# A helical minibinder against a Nocardia DUF397 protein

The starting design is a 63-residue minibinder that lays two helices against a DUF397 domain-containing protein from Nocardia.

Target sequence: MSEAQISGETSWFKSSFSRDAATCVEVRFTRTTVLIRDSKYFHNPANPPAAQPIITIPIESWTRFLDLVLGQDVSAPGLPAVRVHPDGGATLTAENGTALTYTPAEWVAYTSGVRVGEFAAA

Starting binder: NLERMLRIVEMLLRIVQYLFRRALRRGNDELAEFLQRIIRMLARMKYELAEQIEEERRRQRAQ

In silico complex, binder last:
């Protein structure tokens, strides 16, 4: 077990199409998983950092998840469900019930980054 | 030549993505972070080149 943190990870990052770091989809790669969070969680300083909802996806499944995000309507075990709302926002729901809801602007910025390859991990 | 530049950027992107996954597997966090920043830069270059190619094609068709 590592002493301080798990090796093999990156910082949290967002799409280059996001104009505002405070309202965006954020992603972080680890050795075995990809983590997704909502930067809006920190808008309320009363929100405890340890309780932040985070969706995890096995790194081997990440490319398939990105295909799902781009509008391929394919469900697969272990992948979060993606529900695009009528207004263009989206809700991600993991199998364990963890959910992240994004505005249209956040979702458009994220999917634009996905389309150009910013979130690809091979 | 914009098309040649795009092919080079796409090739570089594939190479860097492979190295990124390898750095993650090996626990080299500094290299992984650096390579991820390079992936983002190359992805933006790819997008911008593709847009320029399409704009040039539209201009040629309008003439």
């Amino acid at each position: 077990m590592s002493e301080a943190q798990i090796s093999g990870e990156t910082s949290w990052f967002k799409s280059s199409f996001s104009r505002d770091a405070a309202t965006c989809v954020e992603v972080r790669f680890t050795r075995t998983t990809v983590l997704i969070r909502d930067s809006k969680y920190f808008h309320n300083p009363a929100n405890p950092p340890a309780a932040q909802p985070i969706i995890t996806i096995p790194i081997e499944s990440w490319t398939r998840f990105l295909d799902l995000v781009l509008g391929q309507d394919v469900s697969a075990p272990g992948l979060p469900a993606v529900r695009v709302h009528p207004d263009g926002g989206a809700t991600l729901t993991a199998e364990n019930g963890t959910a992240l809801t994004y505005t249209p602007a956040e979702w458009v910025a994220y999917t634009s980054g996905v389309r150009v390859g910013e979130f690809a991990a091979a | 030549n914009l098309e040649r530049m795009l092919r080079i950027v796409e090739m570089l992107l594939r190479i860097v993505q492979y190295l990124f996954r390898r750095a993650l597997r090996r626990g080299n966090d500094e290299l992984a972070e650096f390579l991820q920043r390079i992936i983002r830069m190359l992805a933006r270059m790819k997008y911008e080149l593709a847009e320029q190619i399409e704009e040039e094609r539209r201009r040629q068709r309008a003439q």

On the binder's first helix, Q17 and R21 meet the target's C-terminal tail, F20 sits among target T10, F29 and A121, and L24 lies against target G8, E9 and F29. On the second helix, D29, E33, Q36 and R40 follow the target's loop from S7 to K14, while A43 and Y47 reach the region around target V116.

All structures are computed, and each outcome comes from comparing modelled interfaces rather than from measurement. Every step edits the parent, meaning the best design so far, and is compared with it.

## Step 1: R4M + Q36L

R4, on the first helix, makes no lasting contact with the target, while Q36 rests against target F13 and F29. The variant ranks higher and becomes the parent.

L36 keeps both aromatic neighbours and adds target T10, and binder I39 now reaches target A121. Leucine probably suits this hydrophobic patch better than a polar amide does. M4 stays off the interface, though its share in the gain is unknown.

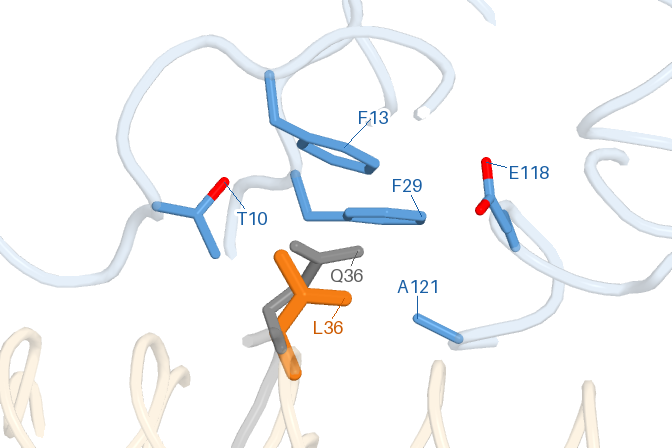
Q36L beside target T10, F13 and F29, with the old side chain gray, the new one orange and target residues blue. Dashes in these pictures mark polar contacts in a single prediction; the discussion ignores those that don't recur across predictions.

## Step 2: Q17D + L36R

Q17 hydrogen-bonds to the backbone of target A120, and L36 covers target T10, F13 and F29. This pair is predicted to bind far worse, so the parent stays.

The model cannot place the variant with confidence. Arginine would bring a charge into the hydrophobic patch, and aspartate cannot donate a hydrogen bond as glutamine does, so either could be responsible.

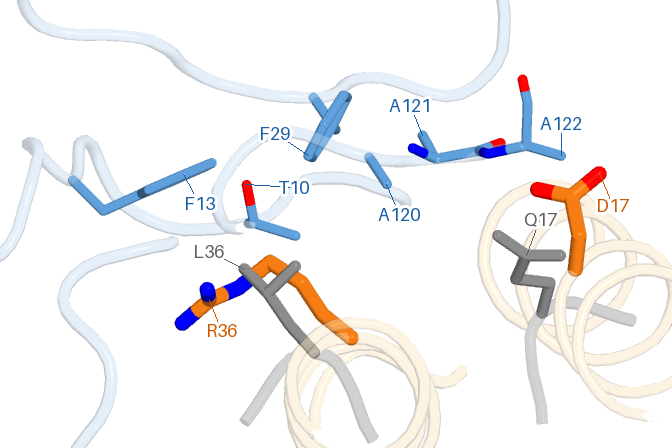
L36R and Q17D with target T10, F13, F29 and A120.

## Step 3: Q17K + E33Q

Q17 bonds to the target's A120 backbone, and E33 forms hydrogen bonds with both the backbone and side chain of target S11. The variant ranks about level with the parent, which is retained.

K17 preserves the A120 bond and also leans on target A121, while Q33 holds only the S11 backbone. Both changes may be harmless, or a gain and a loss may cancel.

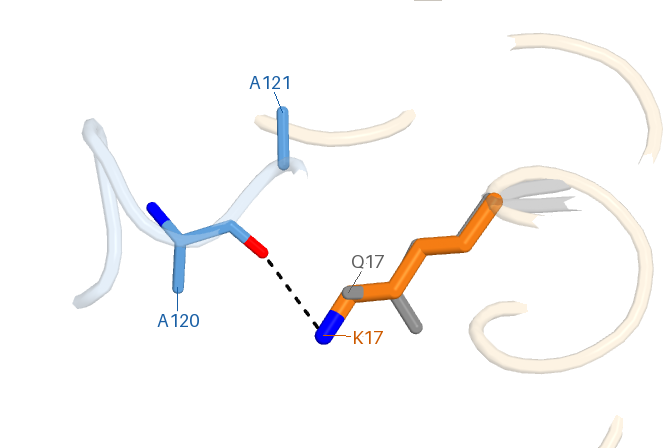
Q17K next to target A120 and A121.

## Step 4: L36M + A43S

L36 occupies the hydrophobic patch, and A43 sits against target G117. The predicted effect is negative, and neither edit is kept.

M36 touches the same residues as leucine, and S43 adds a hydrogen bond to the G117 backbone. However, binder R40 loses its bond to the target's E118 backbone, and Y47 loses target R115. The new bond may come at the price of disturbing its neighbours.

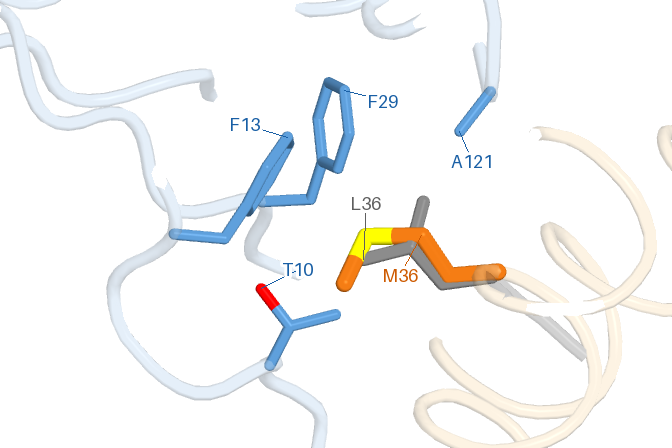
L36M among target T10, F13, F29 and A121.

## Step 5: F20P + E33Q + R44W + Y47L

F20 contacts target T10, F29 and A121, and E33 bonds to target S11. R44 forms a salt bridge with target E118 and meets S16 and V116, while Y47 lies on target R115 and V116. The variant ranks far lower and is dropped.

No reliable binding arrangement emerges. Proline is likely to disrupt the first helix and tryptophan cannot form the salt bridge, but the separate effects cannot be untangled.

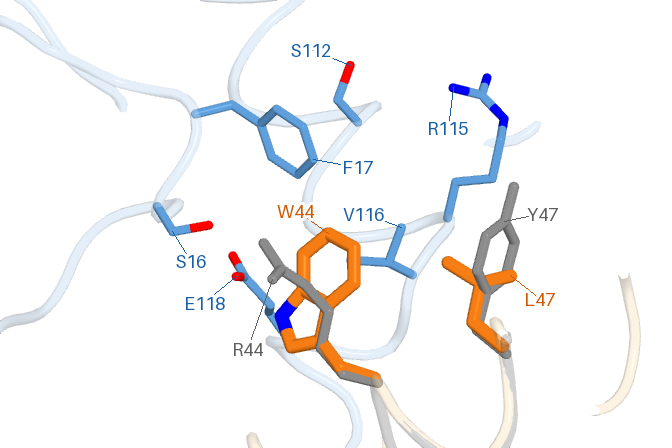
R44W and Y47L, overlaid on the parent's pose, near target S16, R115, V116 and E118.

## Step 6: F20H + L24Y

F20 fills the space between target T10, F29 and A121. One turn along, L24 touches target G8, E9 and T30. By the model, the variant is far less likely to bind, and it is discarded.

Its position on the target is uncertain. Histidine is smaller and more polar than phenylalanine, and tyrosine may be too bulky beside the target loop.

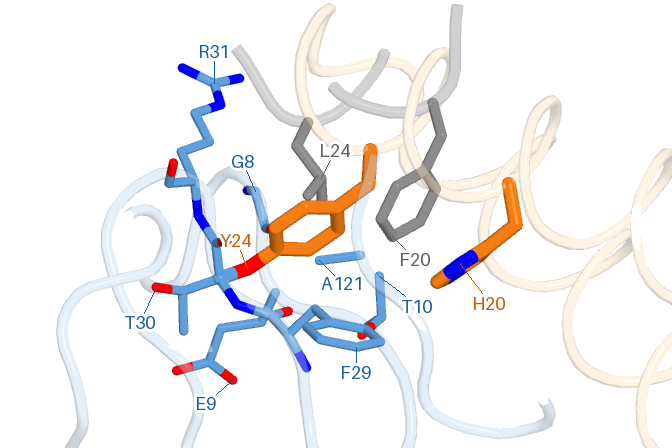
L24Y and F20H with target G8, E9, T10, F29, T30 and A121.

## Step 7: Q17K + L36F

Q17 holds the target's A120 backbone, and L36 contacts target T10, F13 and F29. The combination ranks worse, leaving the parent unchanged.

K17 makes the same contacts as in step 3. F36 trades target T10 for A121, and binder R40 loses touch with target F13 as E33 gains it. The rigid ring may fit less neatly than leucine, even among aromatic neighbours.

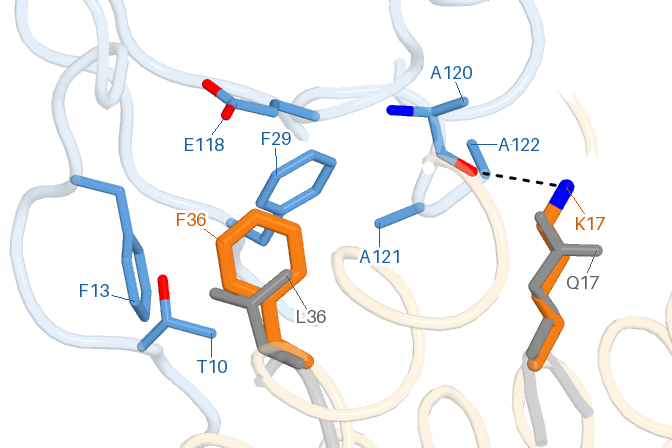
L36F and Q17K beside target T10, F13, F29, A120 and A121.

## Step 8: Q17K + E33Q + I39V + K46R

Q17 and E33 bond to target A120 and S11, respectively. I39 touches target A121, and K46 has no consistent partner. Together the edits are predicted to bind better, and all four pass into the new parent.

K17 and Q33 repeat their step 3 contacts, V39 still meets target A121, and R46 stays clear. Binder R44 now lies against target E118, although its bond to target S16 and R40's bond to the E118 backbone disappear. Since Q17K + E33Q made little difference, the gain probably depends on I39V, K46R or both. The contacts do not clearly explain it.

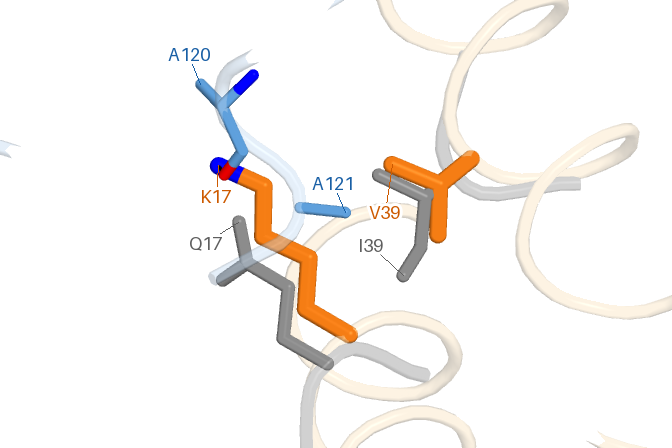
Q17K and I39V alongside target A120 and A121.

## Step 9: K17A + A43L

K17 engages target A120 and A121, and A43 lies close against target G117. The predicted effect is strongly negative, so the parent stands.

The model finds no convincing way to dock the variant. Alanine at 17 cannot supply the side-chain hydrogen bond, and leucine at 43 may need more room than the target's backbone leaves.

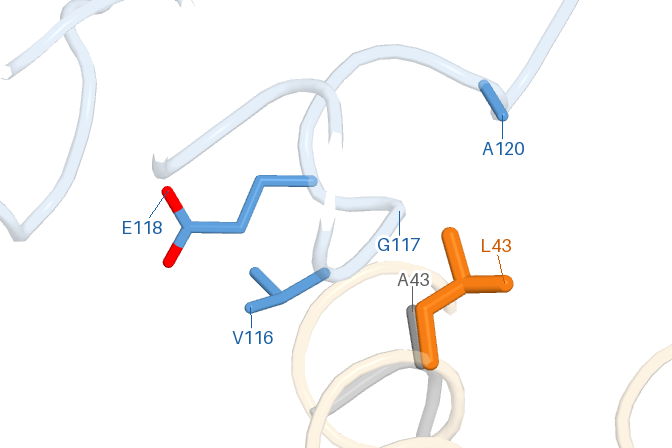
A43L, overlaid on the parent's pose, beside target V116, G117 and E118.

## Step 10: D29R + V39L

D29 hydrogen-bonds to target S7 and to the backbone of G8 and E9, while sitting near E9's like charge. V39 touches target A121. This variant ranks lower and is set aside.

R29 rests on target E9 but forms no salt bridge and loses the hydrogen bonds. L39 keeps A121, and binder R44 regains target S16. Reversing the charge apparently does not make up for the lost bonds, though the larger residue at 39 may also cost something.

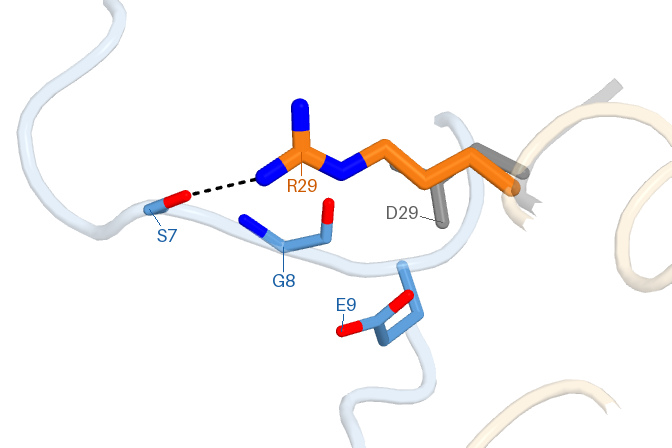
D29R at target S7, G8 and E9.

## Step 11: F20I + D29K + R40K + Y47S

F20 sits against target T10, F29 and A121, and D29 bonds to the target's S7–E9 stretch. R40 touches target F13, bonds to the K14 backbone and pairs with E118, while Y47 covers target R115 and V116. Predicted binding is far worse, and nothing carries forward.

The modelled placement is unreliable. Two aromatic rings and two polar anchors change at once, so no single edit can be blamed.

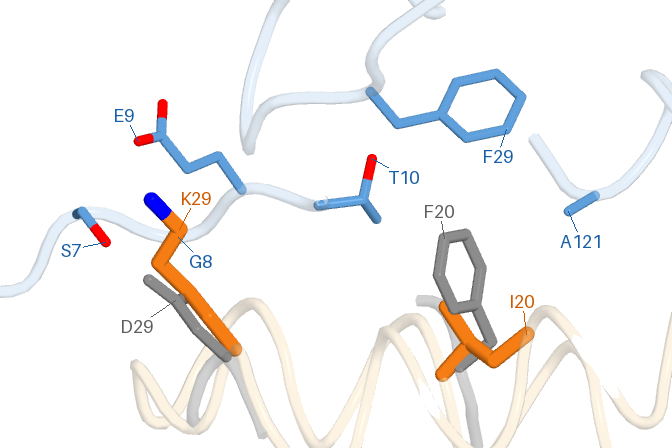
D29K and F20I, overlaid on the parent's pose, with target S7–T10, F29 and A121.

## Step 12: F20I + R25N

F20 spans target T10, F29 and A121, whereas R25 only grazes target R31. The pair ranks worse and is not adopted.

I20 loses target T10 and F29 and merely brushes A121. N25 settles against target R31, and binder Q33 against target S11. These additions probably cannot replace the surface that the ring covered.

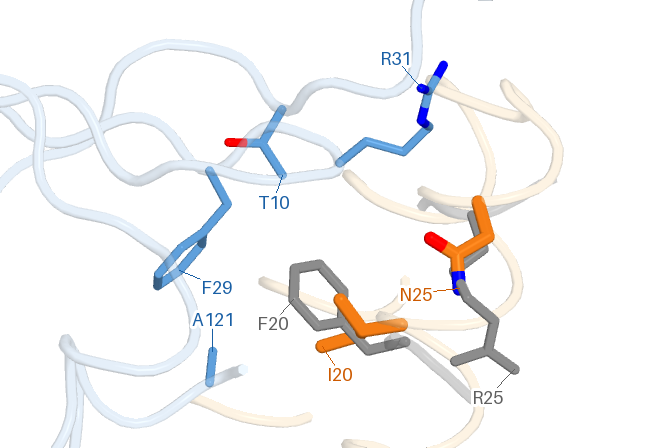
F20I and R25N with target T10, F29, R31 and A121.

## Step 13: L24T + R25D + Q33S + L36F

L24 touches target E9 and T30, and R25 skims target R31. Q33 bonds to the target's S11 backbone, and L36 sits in the hydrophobic patch. The model makes this variant far less likely to bind, and the parent remains.

There is no trustworthy complex to inspect. Shorter side chains at 24 and 33 may fall short of the loop, and L36F also featured in the lower-ranked step 7.

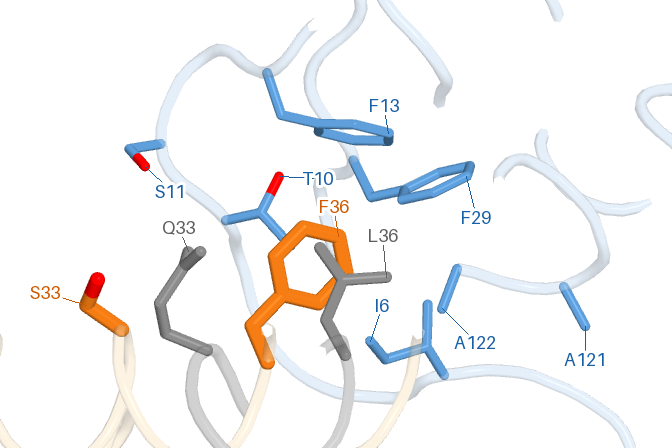
L36F and Q33S near target T10, S11, F13 and F29.

## Step 14: G27Q + A43R

G27, in the turn between the helices, lightly touches target G8, and A43 faces target G117. The variant ranks far lower, so both edits are left behind.

The model does not settle on a dependable placement. Arginine may crowd the target's backbone, as leucine may have in step 9, and replacing glycine could strain the turn.

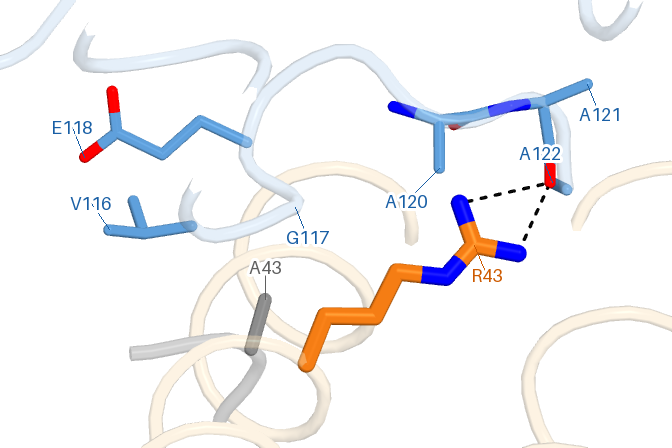
A43R beside target V116, G117 and E118.

## Step 15: F20V + R26Q

F20 contacts target T10, F29 and A121, while its helix neighbour R26 has no regular partner on the target. The predicted effect is large and negative, and the parent is kept.

V20 retains only a glancing contact with target A121, and binder R44 no longer lies against target E118. Q26 stays off the interface. As in step 12, the likely cause is that a smaller, branched side chain leaves the ring's space unfilled.

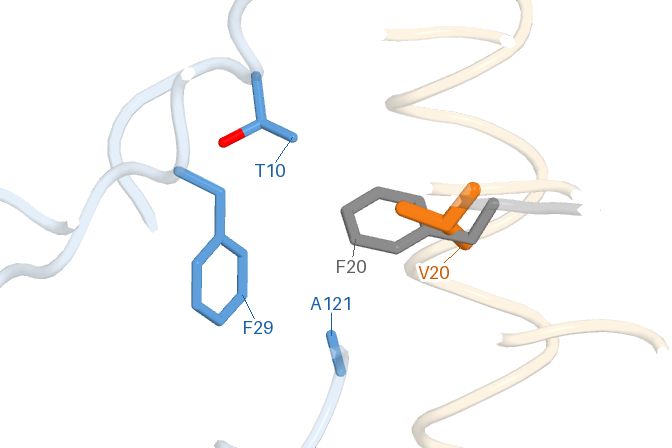
F20V with target T10, F29 and A121.

## Step 16: R25Y + Q33V

R25 makes faint contact with target R31, and Q33 hydrogen-bonds to the target's S11 backbone. The variant is predicted to bind worse and is not taken further.

Y25 lies against target R31 and bonds to it through its own backbone. V33 touches target T10 but cannot form the S11 bond, a loss that may outweigh the added contact.

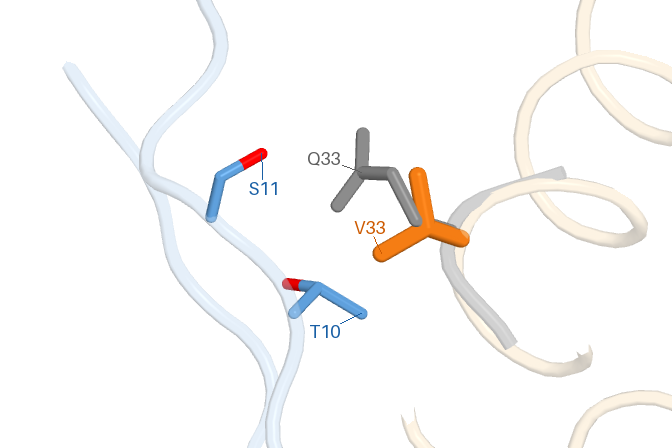
Q33V next to target T10 and S11.

## Step 17: D29S + M41K

D29 bonds to target S7, G8 and E9, close to E9's negative charge. M41, on the second helix, has no persistent target contact. The variant ranks better and replaces the parent.

S29 keeps a hydrogen bond to the target's E9 backbone, and binder L24 gains a backbone-to-backbone bond with target G8. Serine plausibly removes the repulsion while still holding the loop, which arginine did not do in step 10. K41 stays off the interface, but may contribute indirectly.

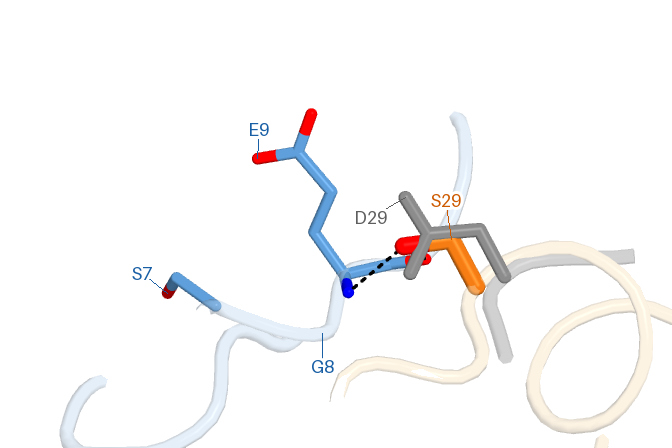
D29S at target S7, G8 and E9.

## The resulting design

The best design comes from step 17 and carries R4M + Q17K + D29S + E33Q + Q36L + I39V + M41K + K46R. It ranks far higher than the start, and its interface is predicted with confidence.

Final binder: NLEMMLRIVEMLLRIVKYLFRRALRRGNSELAQFLLRIVRKLARMRYELAEQIEEERRRQRAQ

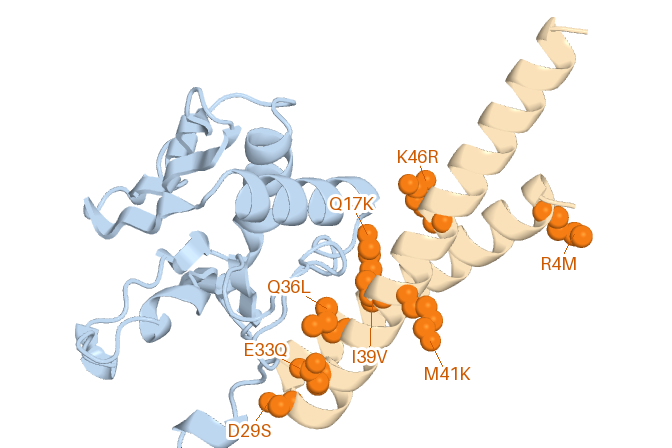
The whole final complex, with the target pale blue, the binder pale orange and side chains that differ from the start as orange spheres.

## What this target wants from a binder

Edits always came in groups, so these preferences are inferred. The predictions favor a hydrophobic centre over target T10, F13, F29 and A121, with phenylalanine at binder position 20 and leucine at 36. L24 and V39 flank this centre, and R21 reaches target I59 and A122.

Around it, the predictions favor polar side chains that bond to the target's backbone: lysine or glutamine at 17 for A120, a small neutral serine at 29 for E9, and glutamine or glutamate at 33 for S11. At the far end, the best design keeps R40 and R44 paired with target E118, a small A43 against target G117, and Y47 over target R115 and V116.

The changes to avoid, by the model, are replacing the ring at 20, putting charge or extra bulk at 36, enlarging 43, placing a long basic side chain at 29, and giving up the backbone bonds from 17 and 33.